# Side-chain changes in a nanobody designed against a hydrogenase maturation protease

The target was a bacterial hydrogenase maturation protease.

Target sequence: MASDRVRLLALGNDLLADDAFGLLVAREARSALPDLDVVDAAAGGLGLLDLVLDADRLIVVDTLASRTAAPGTIHVVRDGEMQVAYGPSPHYTGLWEVLALGRALGLAVPKDVVIIAVEAADCTTVGGSMHPAVRGAVPEVVRLIGDLTTGR

Starting nanobody, numbered sequentially along the chain: QVQLQESGGGLVQAGDSLRLSCAASGRTSSILLMGWFRQAPGKEREFVAASALRNYYADSVKGRFTISRNNAKNTVYLQMNSLKPEDTAVYYCVASTTMVINKPPSEKDVPYWGQGTQVTVSS

This is the structural model for those sequences.
């Protein structure tokens, strides 16, 4: 009955090649994990505040263009450490600012935030297709999400 | 900002078991991965095992070594069974705030290291 409420926040934009990855993961996760609370959004910033409240664990799926690994590489990061490890990302740059704001306002922010970021080849080409290695990461990311919803 | 302290190393005979421990202190809330590397004399550091969202092992130790973790104490353990002379090395506790799925961490991807503890396995 009482259990941690887990939410998947999938970030992405269908128009920008590999930037659609999170949305594809959200679609596959809804099918494979039908009880999972899944929310998708096109961009970050303060608009994320309402999307992160009232979950105990937040799993964020996004792309990363660090150029430090091959496309399709799956990085996992705890909140607050993404910028140190990989530099800024347009989608999650404001995420911990949003979480910090929610805490300062006394809102019900998640106590556990995990970011799954897939290395992208191209997040800028309008109408571009997803790189095969990036698309190929979807099943493993969905499996990882499943593990995180049942593991503690 | 993270300090790591190993313990449990020593001299044992081939076939024996040994348990290493490593306690983390400092800014431990951001640690995702804790694990072990080792360096034998004249060799480069090599990955041994890591505990994060999943447990990972080098092929050379699978089935013989078991990693476990107590998050409340910020402590990782390495149970080493069926030890061989080839396991002789300095064992380093490591920690990271990131990981890459299905790949063992490389030395460059792990920012926090302990001082090391010697394990010697005589034949």
């Amino acid at each position: 009955m009482a259990s941690d409420r887990v939410r998947l926040l999938a970030l992405g934009n269908d128009l920008l090649a590999d930037d659609a990855f999170g949305l594809l993961v959200a679609r596959e996760a809804r099918s494979a994990l039908p009880d999972l609370d899944v929310v998708d959004a096109a961009a970050g910033g303060l608009g994320l505040l309402d999307l992160v409240l009232d979950a105990d664990r937040l799993i964020v799926v996004d792309t990363l263009a660090s150029r430090t690994a091959a496309p399709g590489t799956i990085h996992v990061v705890r909140d607050g450490e993404m910028q140190v490890a990989y530099g800024p990302s347009p989608h999650y740059t404001g995420l911990w600012e949003v979480l910090a704001l929610g805490r300062a306002l006394g809102l019900a922010v998640p106590k556990d935030v995990v970011i799954i970021a897939v290395e992208a080849a191209d997040c800028t080409t309008v109408g571009g297709s997803m790189h095969p290695a990036v698309r190929g990461a979807v099943p493993e990311v969905v499996r990882l999400i499943g593990d995180l919803t049942t593991g503690r | 900002q993270v300090q790591l302290q190993e313990s449990g190393g020593g001299l044992v005979q081939a076939g024996d078991s040994l348990r290493l421990s490593c306690a983390a202190s400092g800014r431990t809330s951001s640690i995702l991965l804790m694990g072990w590397f080792r360096q034998a004399p004249g060799k480069e550091r090599e990955f041994v095992a890591a505990s994060a969202l999943r447990n990972y092992y080098a092929d050379s130790v699978k089935g013989r070594f078991t990693i476990s973790r107590n998050n409340a104490k910020n402590t990782v353990y390495l149970q080493m069974n069926s030890l061989k002379p080839e396991d002789t090395a300095v064992y380093y506790c490591v920690a990271s705030t990131t990981m890459v799925i299905n790949k063992p961490p490389s030395e460059k991807d792990v920012p926090y290291w302990g001082q090391g503890t010697q394990v010697t396995v005589s034949s």

All structures and effects on binding were computed predictions, and none was measured.

## 1. p.Ser30Gln and p.Leu32Phe

The p.Ser30Gln, p.Leu32Phe mutant showed a loss in predicted affinity, so the starting design was retained. In the binder's CDR1 loop, Ser30 had rested against target Glu81, and Leu32 against target Val76 and Arg78. The mutant could not be placed reliably, leaving no contacts to explain the loss.

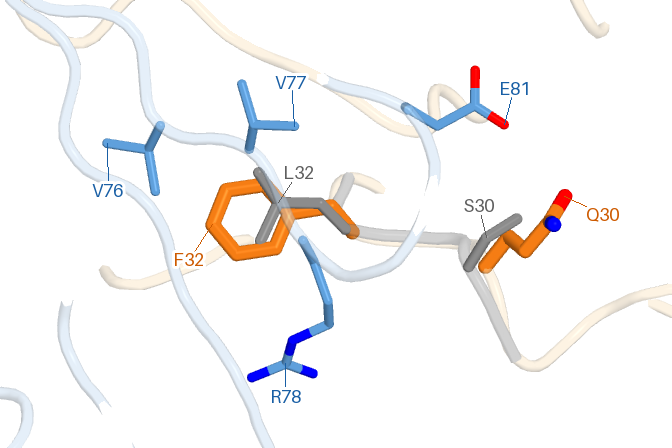
p.Leu32Phe and p.Ser30Gln, with old side chains in gray, new ones in orange, and target Val76, Val77, Arg78 and Glu81 in blue. Only one of the repeated predictions is pictured each time, with dashes for its possible hydrogen bonds; some don't hold up in repeat predictions, and the text doesn't count them.

## 2. p.Thr98Tyr and p.Met99Ile

Together, p.Thr98Tyr and p.Met99Ile in CDR3 were predicted to favor binding, and both were carried forward. Tyr98 kept threonine's contacts with target Val77 and Tyr86, and also lay against target His75 and hydrogen-bonded to it. Ile99 preserved methionine's backbone hydrogen bond and packing with target Val76. Elsewhere, binder Leu32 reached target Val77, while binder Ser30 and Val100 ceased to pack against target Glu81 and Thr73, respectively. Tyrosine's reach and isoleucine's preference for an extended backbone may both have suited this target strand.

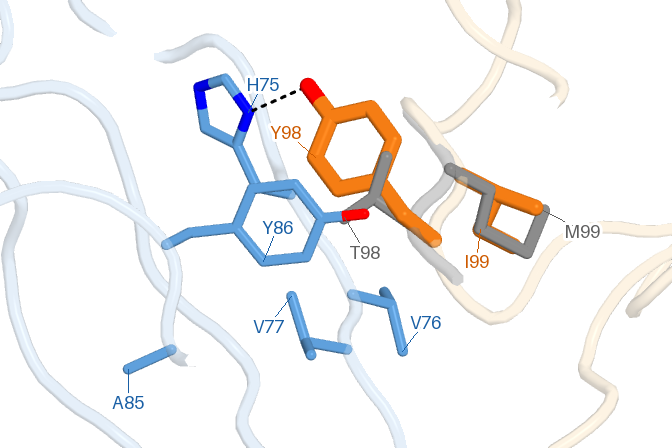
p.Thr98Tyr and p.Met99Ile beside target His75, Val76, Val77 and Tyr86.

## 3. p.Leu53Phe and p.Val100Ile

The prediction placed p.Leu53Phe with p.Val100Ile above the best design so far, and both were kept. In CDR2, Leu53 had only grazed target Leu144 and Leu148, whereas Phe53 lay against both, along with Val76 and Asp147. Binder Ile100 settled against target His75, which valine had merely brushed, and binder Arg27 gained a salt bridge to target Asp79. The aromatic ring plausibly filled the largely hydrophobic space between the target's strand and helix, although its contribution was not isolated.

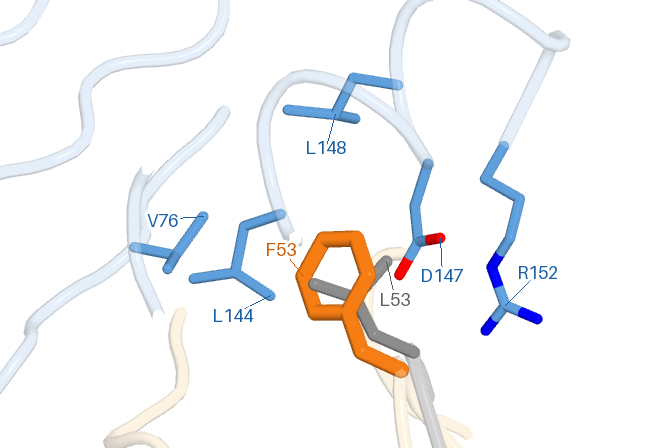
p.Leu53Phe among target Val76, Leu144, Asp147 and Leu148.

## 4. p.Phe53Trp and p.Ile100Thr

Predicted affinity for the p.Phe53Trp, p.Ile100Thr mutant fell sharply, and it was set aside. No dependable complex emerged. Tryptophan may have fitted the site by target Leu144 and Leu148 less well than phenylalanine, or threonine may have offered target His75 too little nonpolar surface.

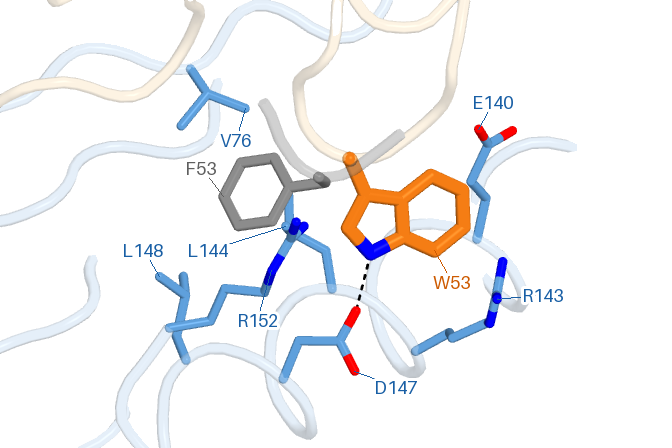
p.Phe53Trp with target Val76, Leu144, Asp147, Leu148 and Arg152.

## 5. p.Ser29Asn and p.Ile101Val

Adopting p.Ser29Asn and p.Ile101Val was expected to leave binding about the same, and the mutant was not taken forward. Asn29 formed a hydrogen bond, involving backbone, with target Arg78, which serine had scarcely reached. The shorter Val101 kept the backbone hydrogen bond to target Ile74 and packing with Ile74 and Glu140, but lost target Val76 and Leu144. The two effects may have cancelled, or both may have been small.

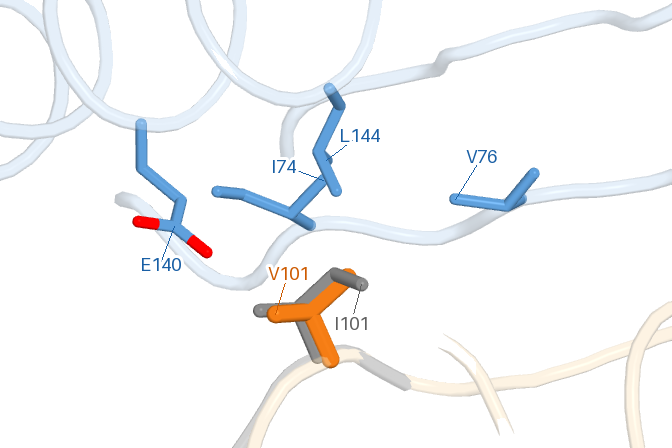
p.Ile101Val beside target Ile74, Val76, Glu140 and Leu144.

## 6. p.Ser30Glu, p.Leu32Phe and p.Phe53Met

With p.Ser30Glu, p.Leu32Phe and p.Phe53Met, predicted binding weakened greatly, and none was kept. Ser30 had been peripheral, but Leu32 had covered target Val76 to Arg78, and Phe53 had spanned the target's strand and helix. The mutant had no reliable placement. Its sharing of Phe32 with mutant 1 suggested, without proving, that a ring fitted poorly there.

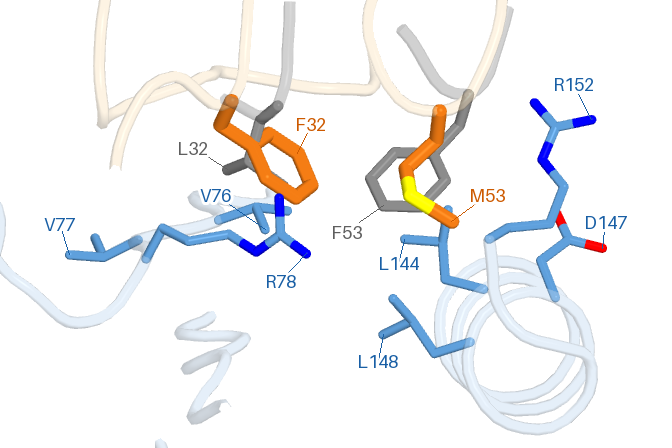
p.Phe53Met and p.Leu32Phe with target Val76, Arg78, Leu144 and Leu148.

## 7. p.Ser30Asp and p.Ile31Tyr

The p.Ser30Asp, p.Ile31Tyr mutant showed essentially no change in computed affinity and was not adopted. Asp30 leaned on target Arg78 more than serine had, but formed no salt bridge despite the opposite charges. Tyr31, like isoleucine, only skimmed that arginine. Both positions appeared to lie on a tolerant rim of the interface.

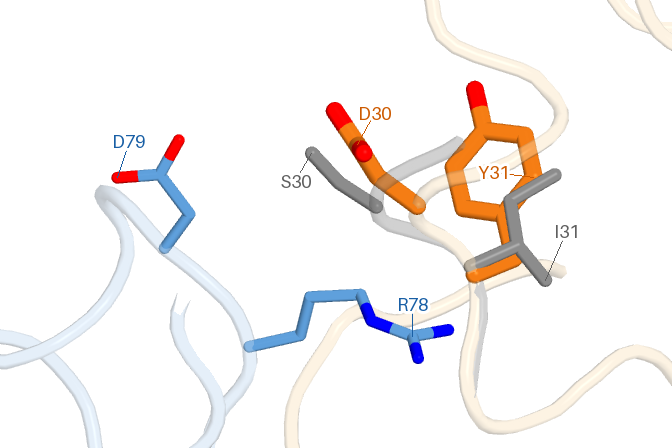
p.Ser30Asp and p.Ile31Tyr near target Arg78 and Asp79.

## 8. p.Leu32Glu and p.Tyr98Phe

The pairing of p.Leu32Glu and p.Tyr98Phe was predicted to disfavor binding strongly and was dropped. No trustworthy arrangement was found. Glutamate put a charge where leucine had met target Val76 and Val77, and phenylalanine lacked the hydroxyl with which Tyr98 had probably bonded to target His75. Either could have been costly.

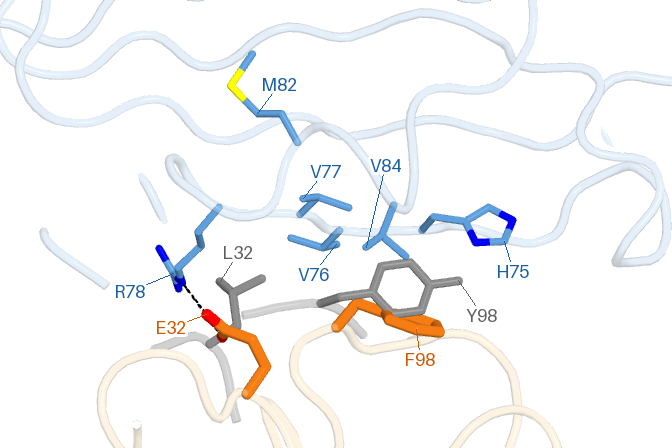
p.Tyr98Phe and p.Leu32Glu along target His75, Val76, Val77 and Arg78.

## 9. p.Arg27Gln and p.Phe53Trp

Modelling put p.Arg27Gln with p.Phe53Trp far below the best design so far, which therefore stood. The salt bridge from binder Arg27 to target Asp79 gave way to a hydrogen bond from Gln27 to target Glu81. Trp53 retained phenylalanine's packing partners and added a backbone hydrogen bond with target Arg152. These contacts did not readily explain so large a fall. The lost charge pair may have mattered, while the similar result for mutant 4 cast suspicion on tryptophan.

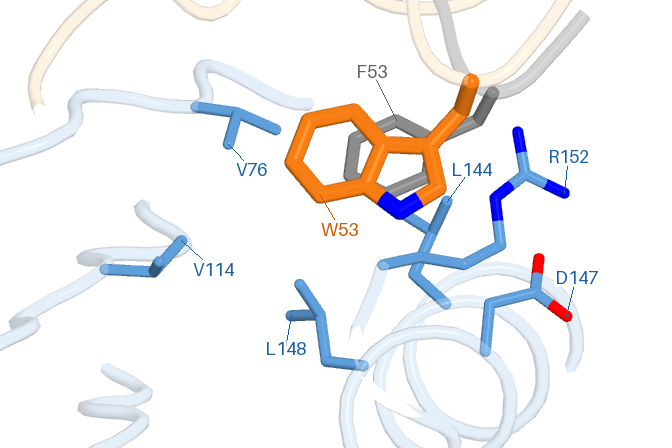
p.Phe53Trp among target Val76, Val114, Leu144, Leu148 and Arg152.

## 10. p.Leu32Gln and p.Ile101Val

Predicted affinity for the p.Leu32Gln, p.Ile101Val mutant dropped steeply, and it was discarded. The binder sat differently on the target strand. Gln32 left leucine's site at target Val76 to Arg78 and hydrogen-bonded to the backbone of target Gly72 and Ile74, while binder residue 101 switched its backbone pairing from target Ile74 to Val76. Because Val101 had been tolerated in mutant 5, the polar glutamine was the likelier cause.

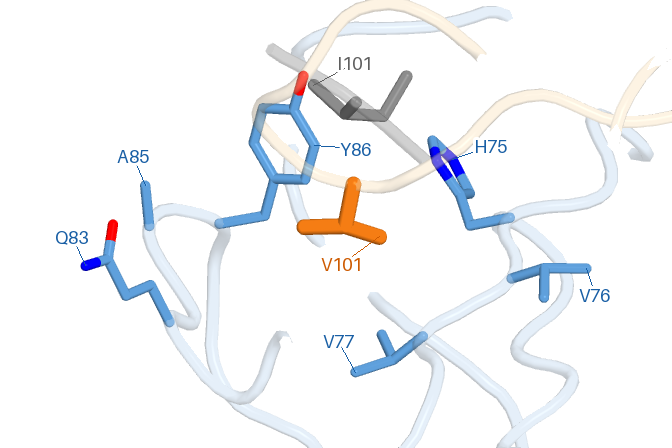
p.Ile101Val with target His75, Val76, Val77 and Tyr86, the old binder superimposed on the new pose.

## 11. p.Leu32Phe and p.Ala52Asp

Introducing p.Leu32Phe and p.Ala52Asp was expected to bring a large loss of binding, and neither was retained. Binder Ala52 had made a backbone hydrogen bond with target Arg152, but without a credible complex, any pairing of aspartate with that arginine could not be assessed. Crowding of target Val76 to Arg78 by Phe32 again offered a possible explanation.

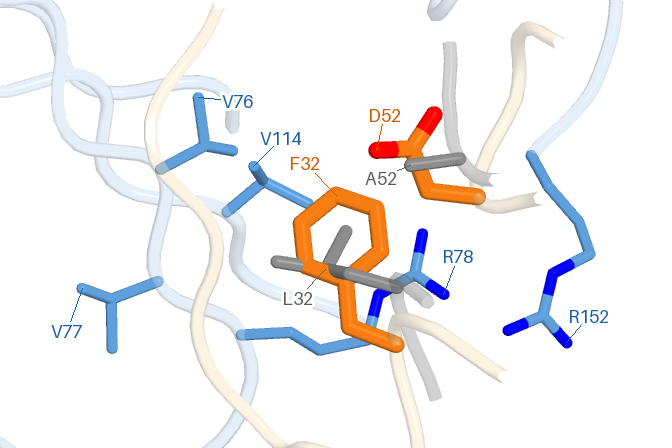
p.Leu32Phe and p.Ala52Asp with target Val76, Val77, Arg78 and Arg152.

## 12. p.Arg27Phe, p.Ser29Ile and p.Phe53Asn

With p.Arg27Phe, p.Ser29Ile and p.Phe53Asn, modelled binding became far weaker, and the changes were abandoned. The mutant's position on the target was uncertain. Phe27 could not reproduce the salt bridge to target Asp79, and the small, polar Asn53 probably matched target Leu144 and Leu148 poorly. Ser29 had had little contact to lose.

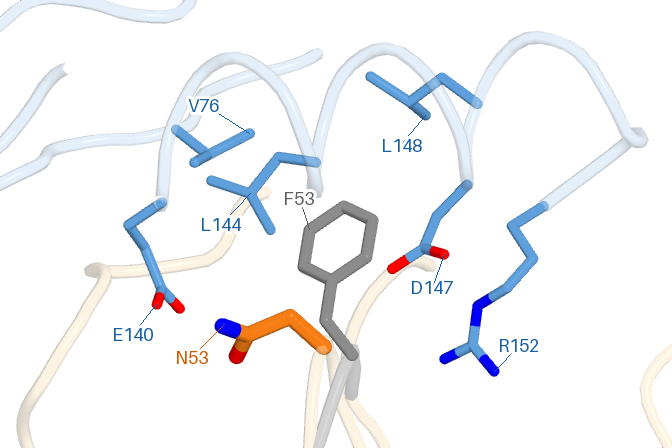
p.Phe53Asn overlaid on the earlier design's pose, with target Val76, Leu144, Asp147 and Leu148.

## 13. p.Leu32Trp and p.Phe53Ser

The p.Leu32Trp, p.Phe53Ser mutant showed a large loss in predicted affinity and was not kept. Both original side chains had touched target Val76. No convincing complex was obtained, which suggested that extra bulk at binder position 32 could not make up for removing the ring at 53.

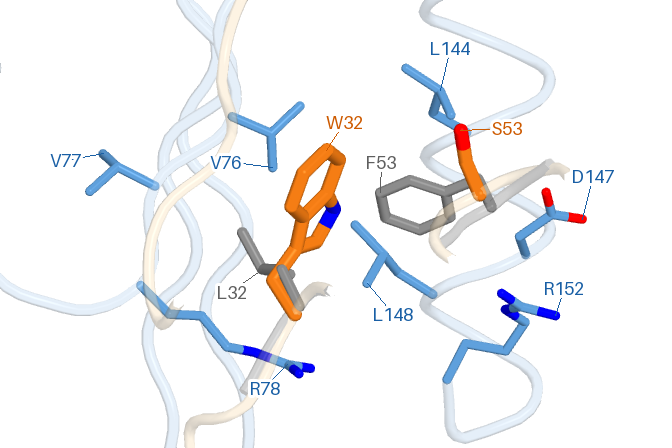
p.Leu32Trp and p.Phe53Ser overlaid on the earlier design's pose, with target Val76, Arg78, Leu144 and Leu148.

## 14. p.Ser29Asn, p.Ser96Ala and p.Pro111Asn

In combination, p.Ser29Asn, p.Ser96Ala and p.Pro111Asn were predicted to favor binding, and this mutant became the best design so far. Asn29 again replaced a glancing contact with a backbone hydrogen bond to target Arg78. In CDR3, neither serine nor alanine at 96 made steady contact, and Asn111 just brushed target Gln83, where proline had had no stable partner. The new bond may have helped, but Asn29 had brought no net gain in mutant 5, so an indirect effect on CDR3 shape was also possible.

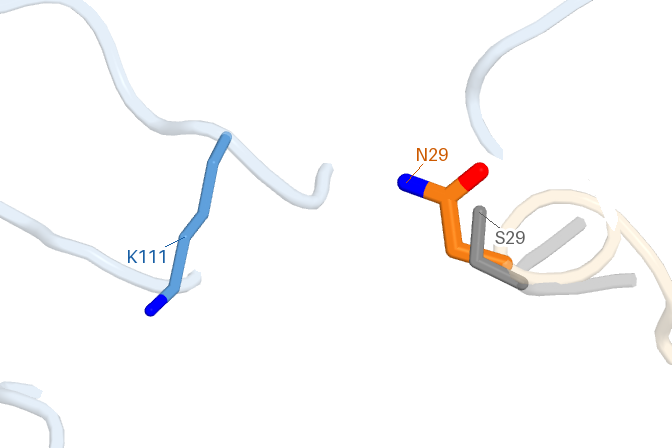
p.Ser29Asn shown with target Lys111.

## 15. p.Arg27Lys and p.Ile100Val

The calculation placed p.Arg27Lys with p.Ile100Val roughly level with the best design so far, which was retained. By this stage Arg27 only grazed target Gly80 and Glu81, so lysine's lack of steady contact probably cost little. Val100 exchanged isoleucine's packing against target His75 for light contact with target Thr73 to His75, implying that this packing was dispensable.

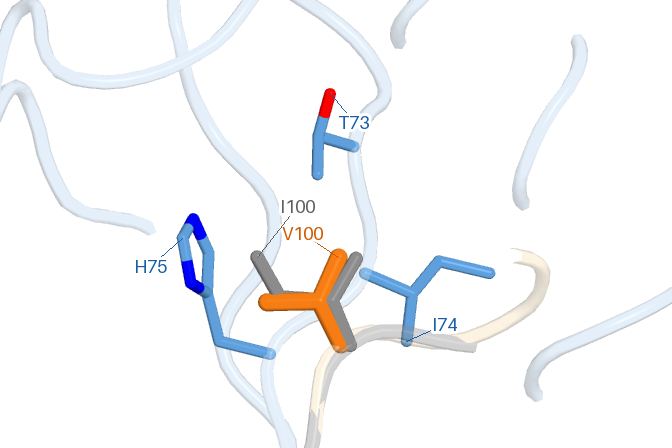
p.Ile100Val beside target Thr73, Ile74 and His75.

## 16. p.Phe53Asp and p.Ile101Asn

Predicted affinity for the p.Phe53Asp, p.Ile101Asn mutant went down steeply, and neither change was kept. Phe53 and Ile101 had both covered target Val76 and Leu144. The mutant could not be positioned with confidence, plausibly because burying charged or polar groups on that hydrophobic surface would strip away their water with little compensation.

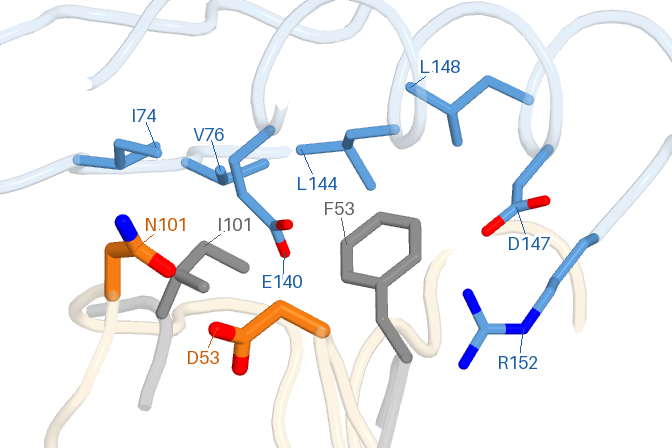
p.Ile101Asn and p.Phe53Asp with target Ile74, Val76, Leu144 and Leu148.

## The final design and the target's preferences

Mutant 14 was the best overall, carrying p.Ser29Asn, p.Leu53Phe, p.Ser96Ala, p.Thr98Tyr, p.Met99Ile, p.Val100Ile and p.Pro111Asn. Its predicted binding was far better than that of the starting nanobody, although its interface was modelled with only moderate confidence.

Final sequence: QVQLQESGGGLVQAGDSLRLSCAASGRTNSILLMGWFRQAPGKEREFVAASAFRNYYADSVKGRFTISRNNAKNTVYLQMNSLKPEDTAVYYCVAATYIIINKPPSEKDVNYWGQGTQVTVSS

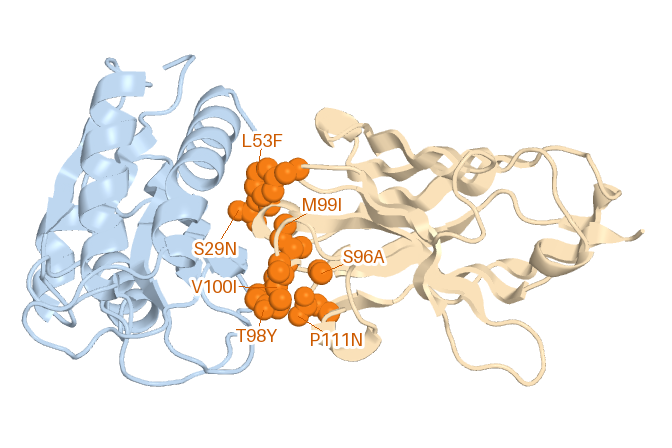
The whole final complex, with the target in pale blue, the binder in pale orange, and side chains differing from the start as orange spheres.

The predictions favored a binder whose CDR3 ran along the target strand, with Thr97, Ile99 and Ile101 pairing backbone to backbone with target Arg78, Val76 and Ile74, respectively. Binder Tyr98 added a ring and a hydrogen bond at target His75. Hydrophobic side chains completed the core: leucine at 32 against target Val76 to Arg78, phenylalanine at 53 between strand and helix, and isoleucine or valine at 100 and 101. Around them, binder Asn29, Ala52 and Arg54 made polar links to target Arg78, Arg152 and Glu140, respectively, while binder positions 30 and 31 tolerated change.

The predictions disfavored aromatic, polar or charged replacements for binder Leu32, and every tested replacement for Phe53, whether larger, more flexible or polar. Those changes always came with others, so their individual costs remained inferences. Taken together, the predictions favored preserving the backbone pairing and covering target Val76, Leu144 and Leu148 with nonpolar side chains of closely matched size.